# Side-chain replacements in a minibinder against tRNA-splicing endonuclease

A tryptophan on a short helix is the landmark of this site on tRNA-splicing endonuclease. Nearby runs a strand of the target whose backbone edge is open for pairing with a binder, here a minibinder of 66 residues.

Target sequence: MVKSKIMAIVINDKVLTEDSDAARELYIKSVFGKPIENKIQLSLIEAAFLLEKGRLDILDGKNRSYEFERFLKLAKRHEPNFWVRYRVYSDLRNRGYVVKTALKFGADFRVYDRGIKPGEDHAKWVAFPVSEGSTLTWHEFSAKNRVAHSTKKRLLICVVDDEGDVTYYEIRWKKP

Starting binder sequence: QKVLAVLEFLSRSPVKDKKPAILPKGMSLIIKEIDTGEIREVTEIRLKKDKKTGEYRIHFIATKLN

Computed backbone of the complex, before any changes:
């Protein structure tokens, strides 16, 4: 059955859906965004993913629909390193992982194991997207390890190559 | 010793341009590549000073375990 797209608008650096049951199911069934009254507020990265999947119709200030490339340009103006982060977000979602933006821990994403939703168990990883060819500074590495430790999660370094493919490295400390 | 204390020791250890960073005695850093299942043990952490920024960058030197 063909489903109609969910209508949404851009507000600053977020996307706000229409007031509809279909929109609320993005949060309830698929764990996208957060509820604000009867609507769902999406991050730009979540909105880009849903737009690419054909789930959203995002309108600009003149009631014109964003196509994916135009929306990416908007998002890149608001958020540094957006493309690298989007490739990781999209790849994890396509693999069946629930991914939440990490708003309070300084990490880019909290990632739940496949088949796990928030409320059933805790996120397993804190994901840190990086471009291939870059190196971590001592400061960055220390900060990411501290976040993972303080939230009792494993650190996941996500390396994005020039073609947009992602390689995942789990970092653990081991005692003899 | 607490895990946090170990992580803080590494991040606060003195750094010299031509010497690798010292891992705490009895501790190993394990890197697992998720899609292949390959496991590497870090034998050395090199810190290289970026002449332009003055920041130290980390390079892992690792040996395959499996």
């Amino acid at each position: 059955m063909v489903k109609s797209k969910i209508m949404a608008i851009v507000i600053n650096d977020k996307v706000l859906t229409e007031d509809s049951d279909a929109a609320r199911e993005l949060y309830i069934k698929s764990v996208f965004g957060k509820p604000i009254e009867n609507k769902i507020q999406l991050s730009l990265i979540e909105a880009a993913f849903l737009l690419e999947k054909g789930r959203l119709d995002i309108l600009d200030g003149k009631n014109r629909s964003y196509e994916f490339e135009r929306f990416l340009k908007l998002a890149k103006r608001h958020e540094p390193n957006f493309w690298v982060r989007y490739r990781v977000y999209s790849d994890l979602r396509n693999r069946g992982y629930v991914v939440k933006t990490a708003l309070k821990f300084g990490a880019d994403f909290r990632v739940y194991d496949r088949g796990i939703k928030p409320g059933e168990d805790h996120a397993k990883w804190v994901a840190f997207p990086v471009s291939e060819g870059s190196t971590l500074t001592w400061h960055e590495f220390s900060a990411k390890n501290r976040v993972a430790h303080s939230t009792k999660k494993r650190l996941l370094i996500c390396v994005v190559d020039d073609e947009g493919d992602v390689t995942y490295y789990e970092i653990r400390w081991k005692k003899p | 010793q607490k895990v946090l204390a170990v992580l803080e020791f590494l991040s606060r250890s003195p750094v010299k341009d031509k010497k690798p960073a010292i891992l705490p005695k009895g501790m190993s850093l394990i890197i697992k590549e998720i899609d292949t299942g390959e496991i590497r043990e870090v034998t050395e952490i090199r810190l290289k000073k970026d002449k332009k920024t003055g920041e130290y960058r980390i390079h892992f030197i690792a040996t395959k375990l499996n």

At the start, binder residues S28, I30, K32 and I34, in and just after the first strand, form backbone hydrogen bonds with target K174, R172, E170 and Y168, respectively. The binder's third strand lies along target T135 to W138, the landmark tryptophan, and reaches target F141. All structures and binding effects described here are computed predictions, and none has been measured.

1. D35A makes the modelled interaction weaker. Binder D35, in the loop after the first strand, forms a salt bridge with target R95, which alanine cannot do. Losing that charge pair is the likely cost, although the variant cannot be placed reliably on the target. The starting sequence remains the working design.

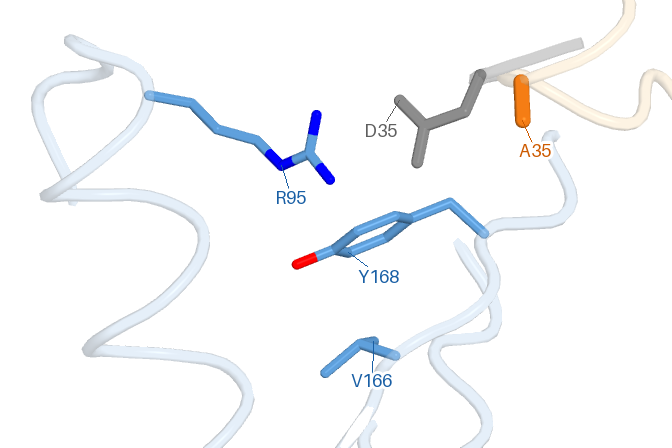
D35A beside target R95, V166 and Y168, with the old side chain in gray, the new one in orange and target residues in blue. In every panel, a dashed line is a polar contact in that particular model; only those that persist from model to model count as bonds in the text.

2. The L29R variant is expected to be a weaker binder. Leucine at this first-strand position rests against target I171 and W173, while the arginine variant has no dependable pose. A charged group is probably a poor match for such a nonpolar surface, and L29 stays.

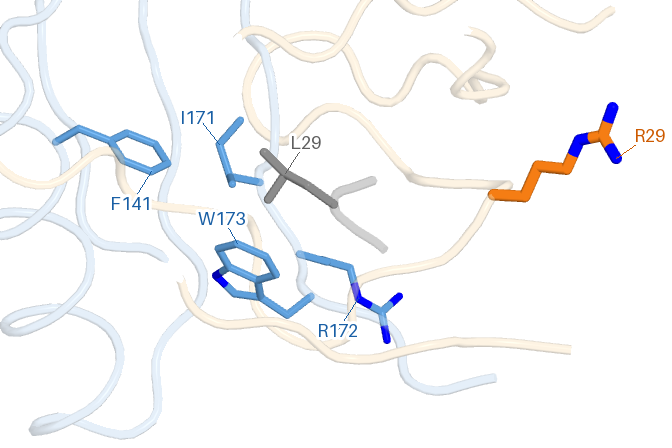
L29R laid onto the earlier design's pose, with target F141, I171, R172 and W173.

3. I31S is inferior by the score. Binder I31, on the same face of the strand as L29, lies against target Y169 and I171. The variant's placement is uncertain, but a small polar serine would presumably cover less of these side chains and favor a strand less than isoleucine does. I31 is retained.

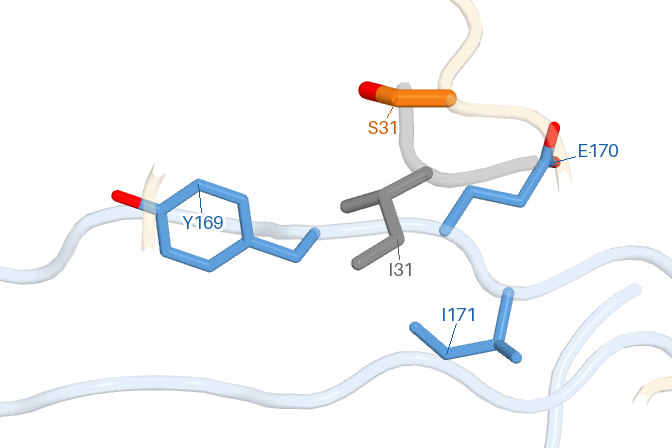
I31S laid onto the earlier design's pose, with target Y169, E170 and I171.

4. With E33N, the modelled interaction gets weaker. Binder E33 ends the first strand and contacts target T167 and Y169. Asparagine has less reach, which may matter in this version of the interface, but there is no trustworthy pose against which to check that idea. The working design is unchanged.

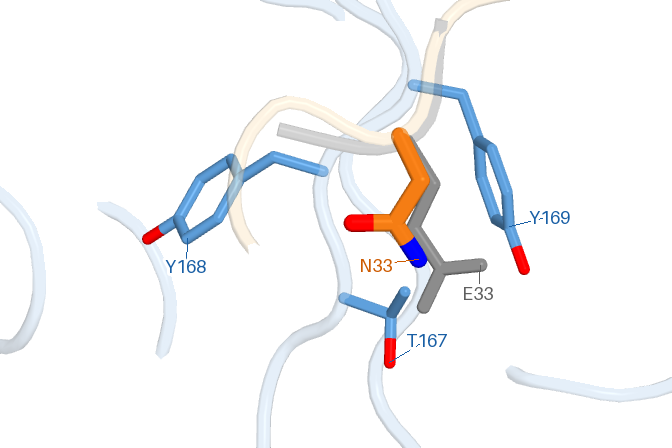
E33N with target T167, Y168 and Y169.

5. I22K is superior by the score and becomes the working design. Binder I22, in a loop, has no consistent target contact, and the lysine only grazes target W138, so direct contact explains little. The binder does shift, however. In its helix, F9 now meets target V130, and L10 meets target L136 and F141. Meanwhile binder L47 leaves target W138, and binder I58 and F60 leave target F141. The benefit may come from this greater involvement of the helix.

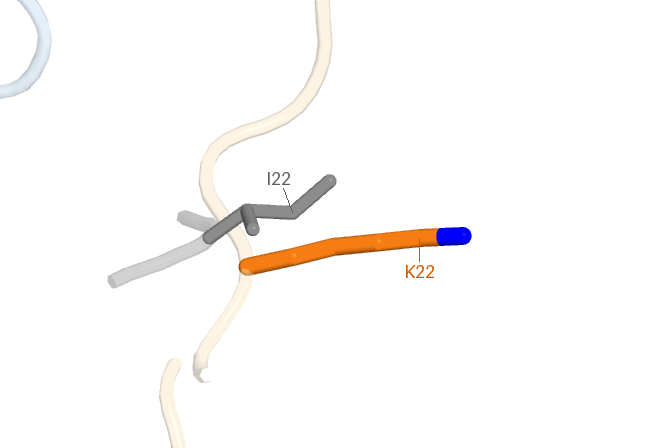
I22K with the old binder laid onto the new pose and no target residue near enough to be drawn.

6. G26L makes the modelled interaction much weaker. Binder G26 lies in the loop before the first strand, only brushing target K174, K175 and P176, and the leucine variant finds no convincing placement. Glycine can adopt backbone angles that are costly for other residues, so the loop may need that freedom, or may lack room for a side chain. G26 is kept.

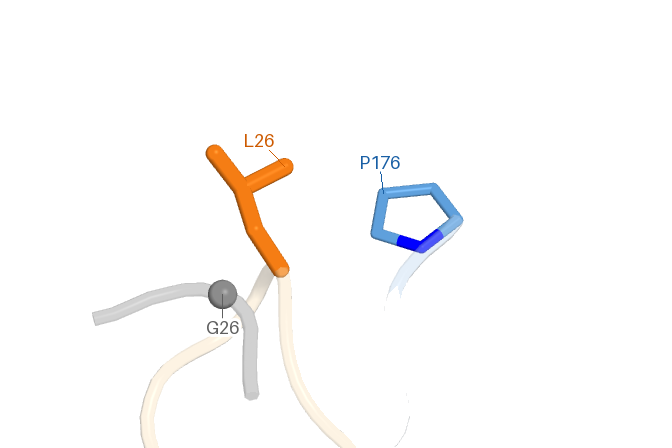
G26L next to target P176.

7. The I34H variant is expected to be a far weaker binder. Just beyond the first strand, binder I34 both pairs with the backbone of target Y168 and presses against that residue. Histidine could in principle make the same backbone bond, which suggests that its flat, more polar ring is the problem. With no reliable pose this remains an inference, and I34 stays.

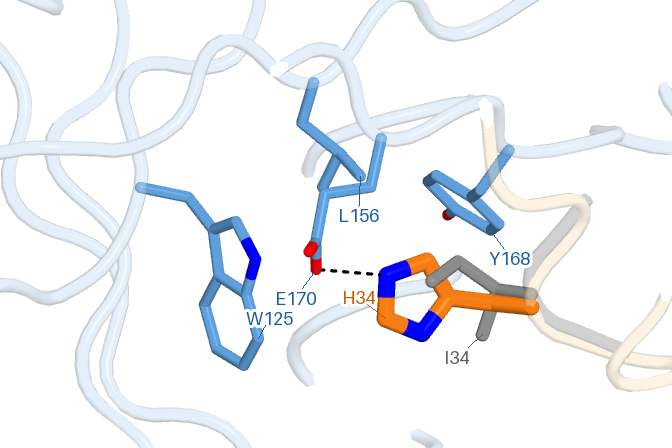
I34H among target W125, L156, Y168 and E170.

8. With I58N, the modelled interaction gets much stronger, and the replacement is carried forward. In the working design, third-strand I58 sits against target W138, whereas asparagine hardly reaches it. Elsewhere, binder I34 gains a contact with target L156. These modest changes do not account for so large an effect, though a smaller polar residue here might let the rest of the interface settle better.

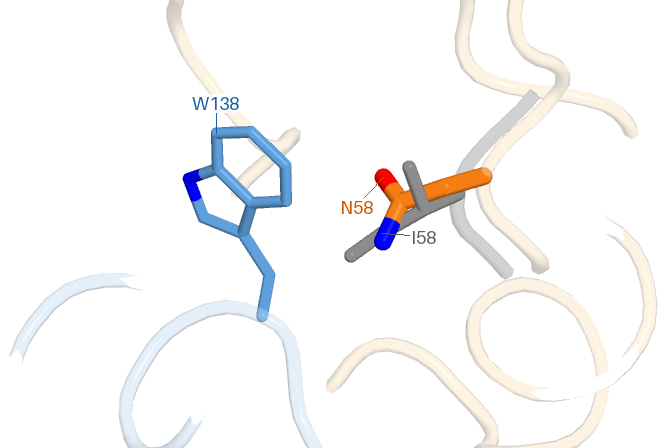
I58N beside target W138.

9. V6S is inferior by the score and is set aside. Binder V6, in the helix, contacts target I157 and Y169. Serine keeps the Y169 contact and makes a backbone hydrogen bond to that residue, but it loses I157, and binder A5 loses its own backbone bond to target Y169. One hydrogen bond is thus traded for another, leaving reduced nonpolar contact as the probable cost.

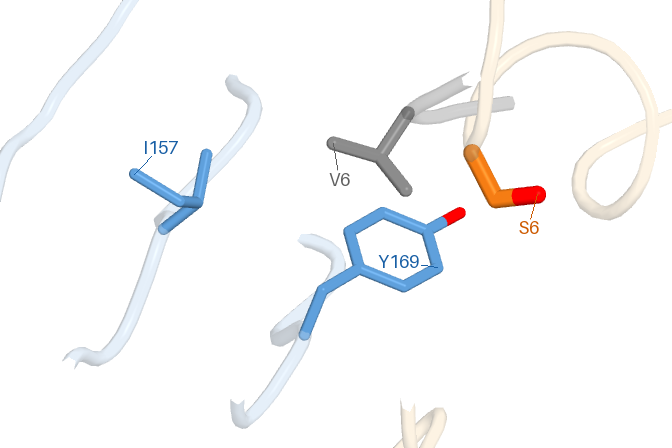
V6S with target I157 and Y169.

10. The V6F variant is expected to be a stronger binder and becomes the working design. Phenylalanine keeps valine's contacts with target I157 and Y169 and extends to F141, V159 and I171. Binder K2 and V3 also come against target Y169, with K2 supplying a backbone hydrogen bond as binder A5 loses one. Binder F9 gives up target T135. Taken with the serine result, this suggests a hydrophobic hollow that valine fills only partly and an aromatic ring fills more fully.

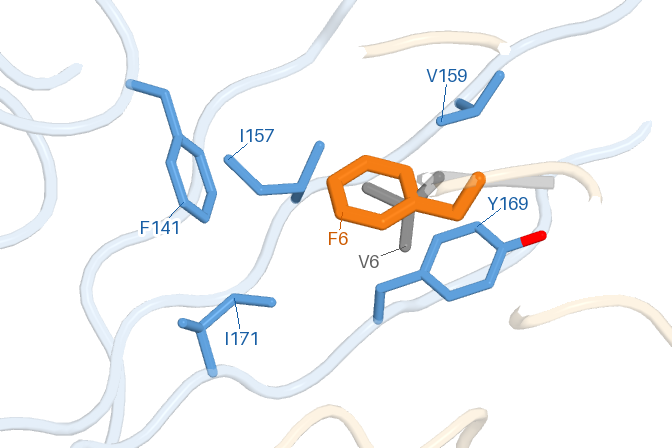
V6F among target F141, I157, V159, Y169 and I171.

11. F9M leaves the modelled interaction about the same. From the helix, binder F9 covers target V130, E132, S134 and L136. Methionine keeps V130 and E132, drops the others and reaches V159, while binder F6 exchanges target V159 for L136. The two helix residues effectively swap partners, which may explain the even result. The working design keeps F9.

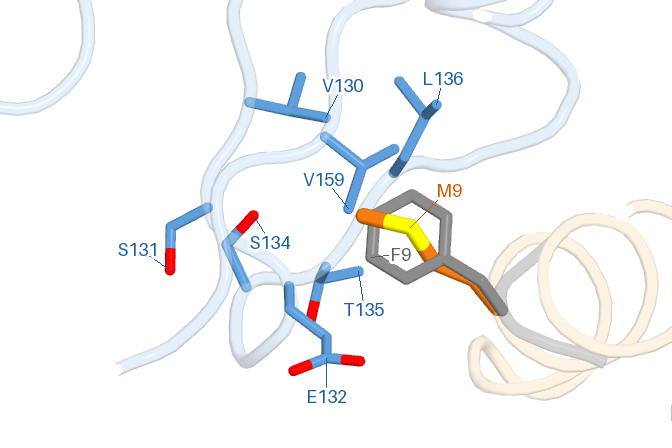
F9M with target V130, S131, E132, S134, T135, L136 and V159.

12. E33N, now made in a design carrying V6F/I22K/I58N, is roughly level by the score. Asparagine holds on to target Y169 but not T167. Binder K2 and V3 no longer nestle against target Y169, and binder F6 loses target V159. The same replacement is unfavorable in variant 4, so its cost depends on the background, perhaps because the rearranged interface relies less on this position. E33 remains.

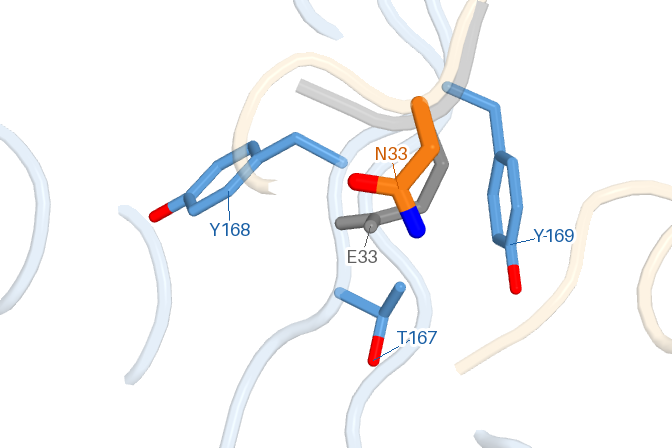
E33N alongside target T167, Y168 and Y169.

13. With N58W, the modelled interaction gets weaker. Binder N58 makes only glancing contact with target W138, and tryptophan, despite its size, finds no lasting contact with the target. Binder L29 also loses touch with target W138. Both isoleucine and tryptophan rank below asparagine, so hydrophobic bulk here may disturb neighboring packing. N58 is retained.

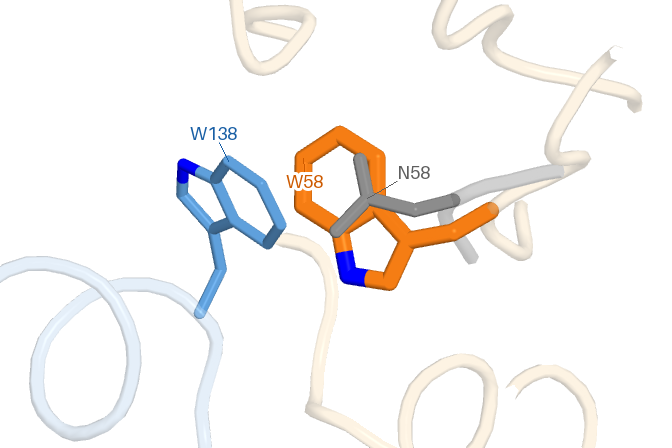
N58W beside target W138.

14. The F60L variant is expected to bind about as well as the working design. At this third-strand position, either side chain rests on target W138, suggesting that the contact does not require an aromatic ring. Binder F6 loses target F141 and binder L10 loses target L136, without an evident penalty. F60 stays.

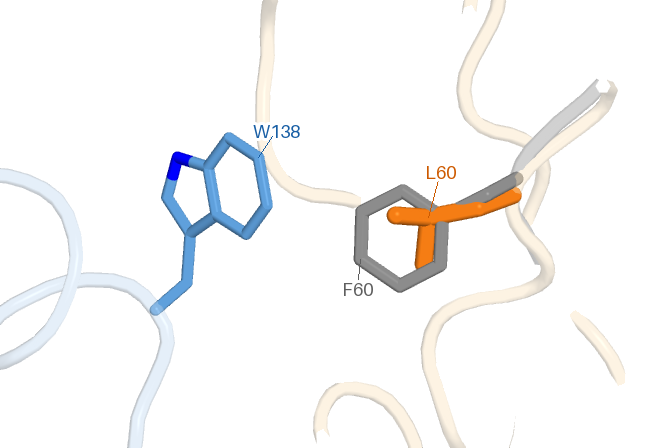
F60L next to target W138.

15. I30Y makes little difference by the score. The first-strand backbone bond to target R172 persists, as does contact with target K174, though the side-chain packing against R172 goes. Binder L29 loses target I171, and binder E41 loses its salt bridge to target K174. The preserved backbone pairing may matter more here than the choice of side chain. The replacement is not adopted.

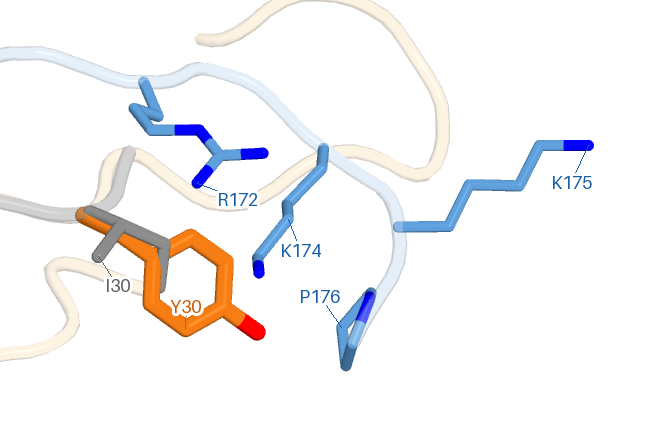
I30Y with target R172, K174, K175 and P176.

16. With I45K, the modelled interaction is essentially unchanged. Binder I45, in the second strand, lies against target W138, and lysine does too, plausibly through the hydrocarbon part of its side chain. Contacts from binder A21 to target W138 and from binder L29 to target I171 disappear at no clear cost. I45 is kept.

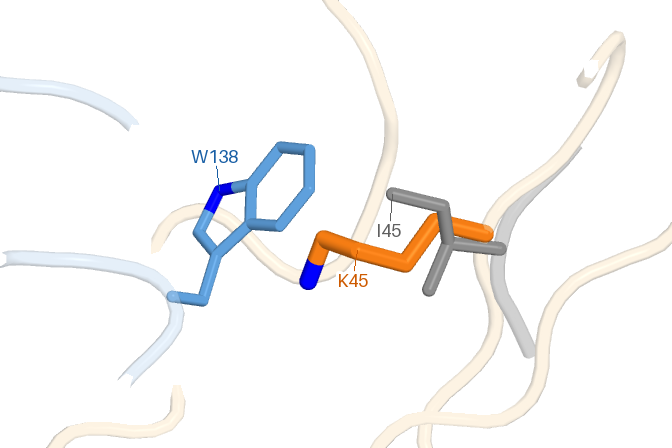
I45K beside target W138.

The best design overall carries V6F/I22K/I58N. It is expected to be a much stronger binder than the start, and its interface is predicted with confidence.

Final binder sequence: QKVLAFLEFLSRSPVKDKKPAKLPKGMSLIIKEIDTGEIREVTEIRLKKDKKTGEYRNHFIATKLN

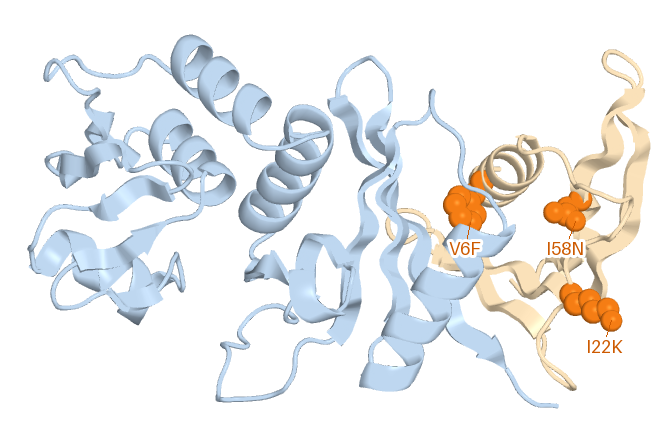
The whole final complex, with the target in pale blue, the binder in pale orange and the side chains that differ from the start as orange spheres.

Against this target, the predictions favor a binder that pairs its backbone, through positions 28, 30, 32 and 34, with the target edge from Y168 to K174. Along that stretch they favor nonpolar side chains: binder L29 against target W138, F141, I171 and W173, binder I31 against target Y169 and I171, and binder I34 against target L156 and Y168. At either end, the preferred binder residues are glycine at 26 and aspartate at 35, the latter opposite target R95.

From the binder's helix, the predictions favor a large hydrophobic residue at 6, with phenylalanine the best of those tried, reaching target F141, I157, V159, Y169 and I171. Binder F9 and L10 extend that cover toward target V130 and L136. Lysine at binder position 22 and asparagine at 58 are both preferred to isoleucine, apparently for indirect reasons, since each scarcely meets the target. Binder positions 9, 30, 45 and 60 each tolerate the one alternative tried, while 33 accepts asparagine only in the later background.

The binder changes that the predictions advise against are arginine at 29, serine at 6 or 31, histidine at 34, leucine at 26, loss of the acid at 35 and hydrophobic bulk at 58.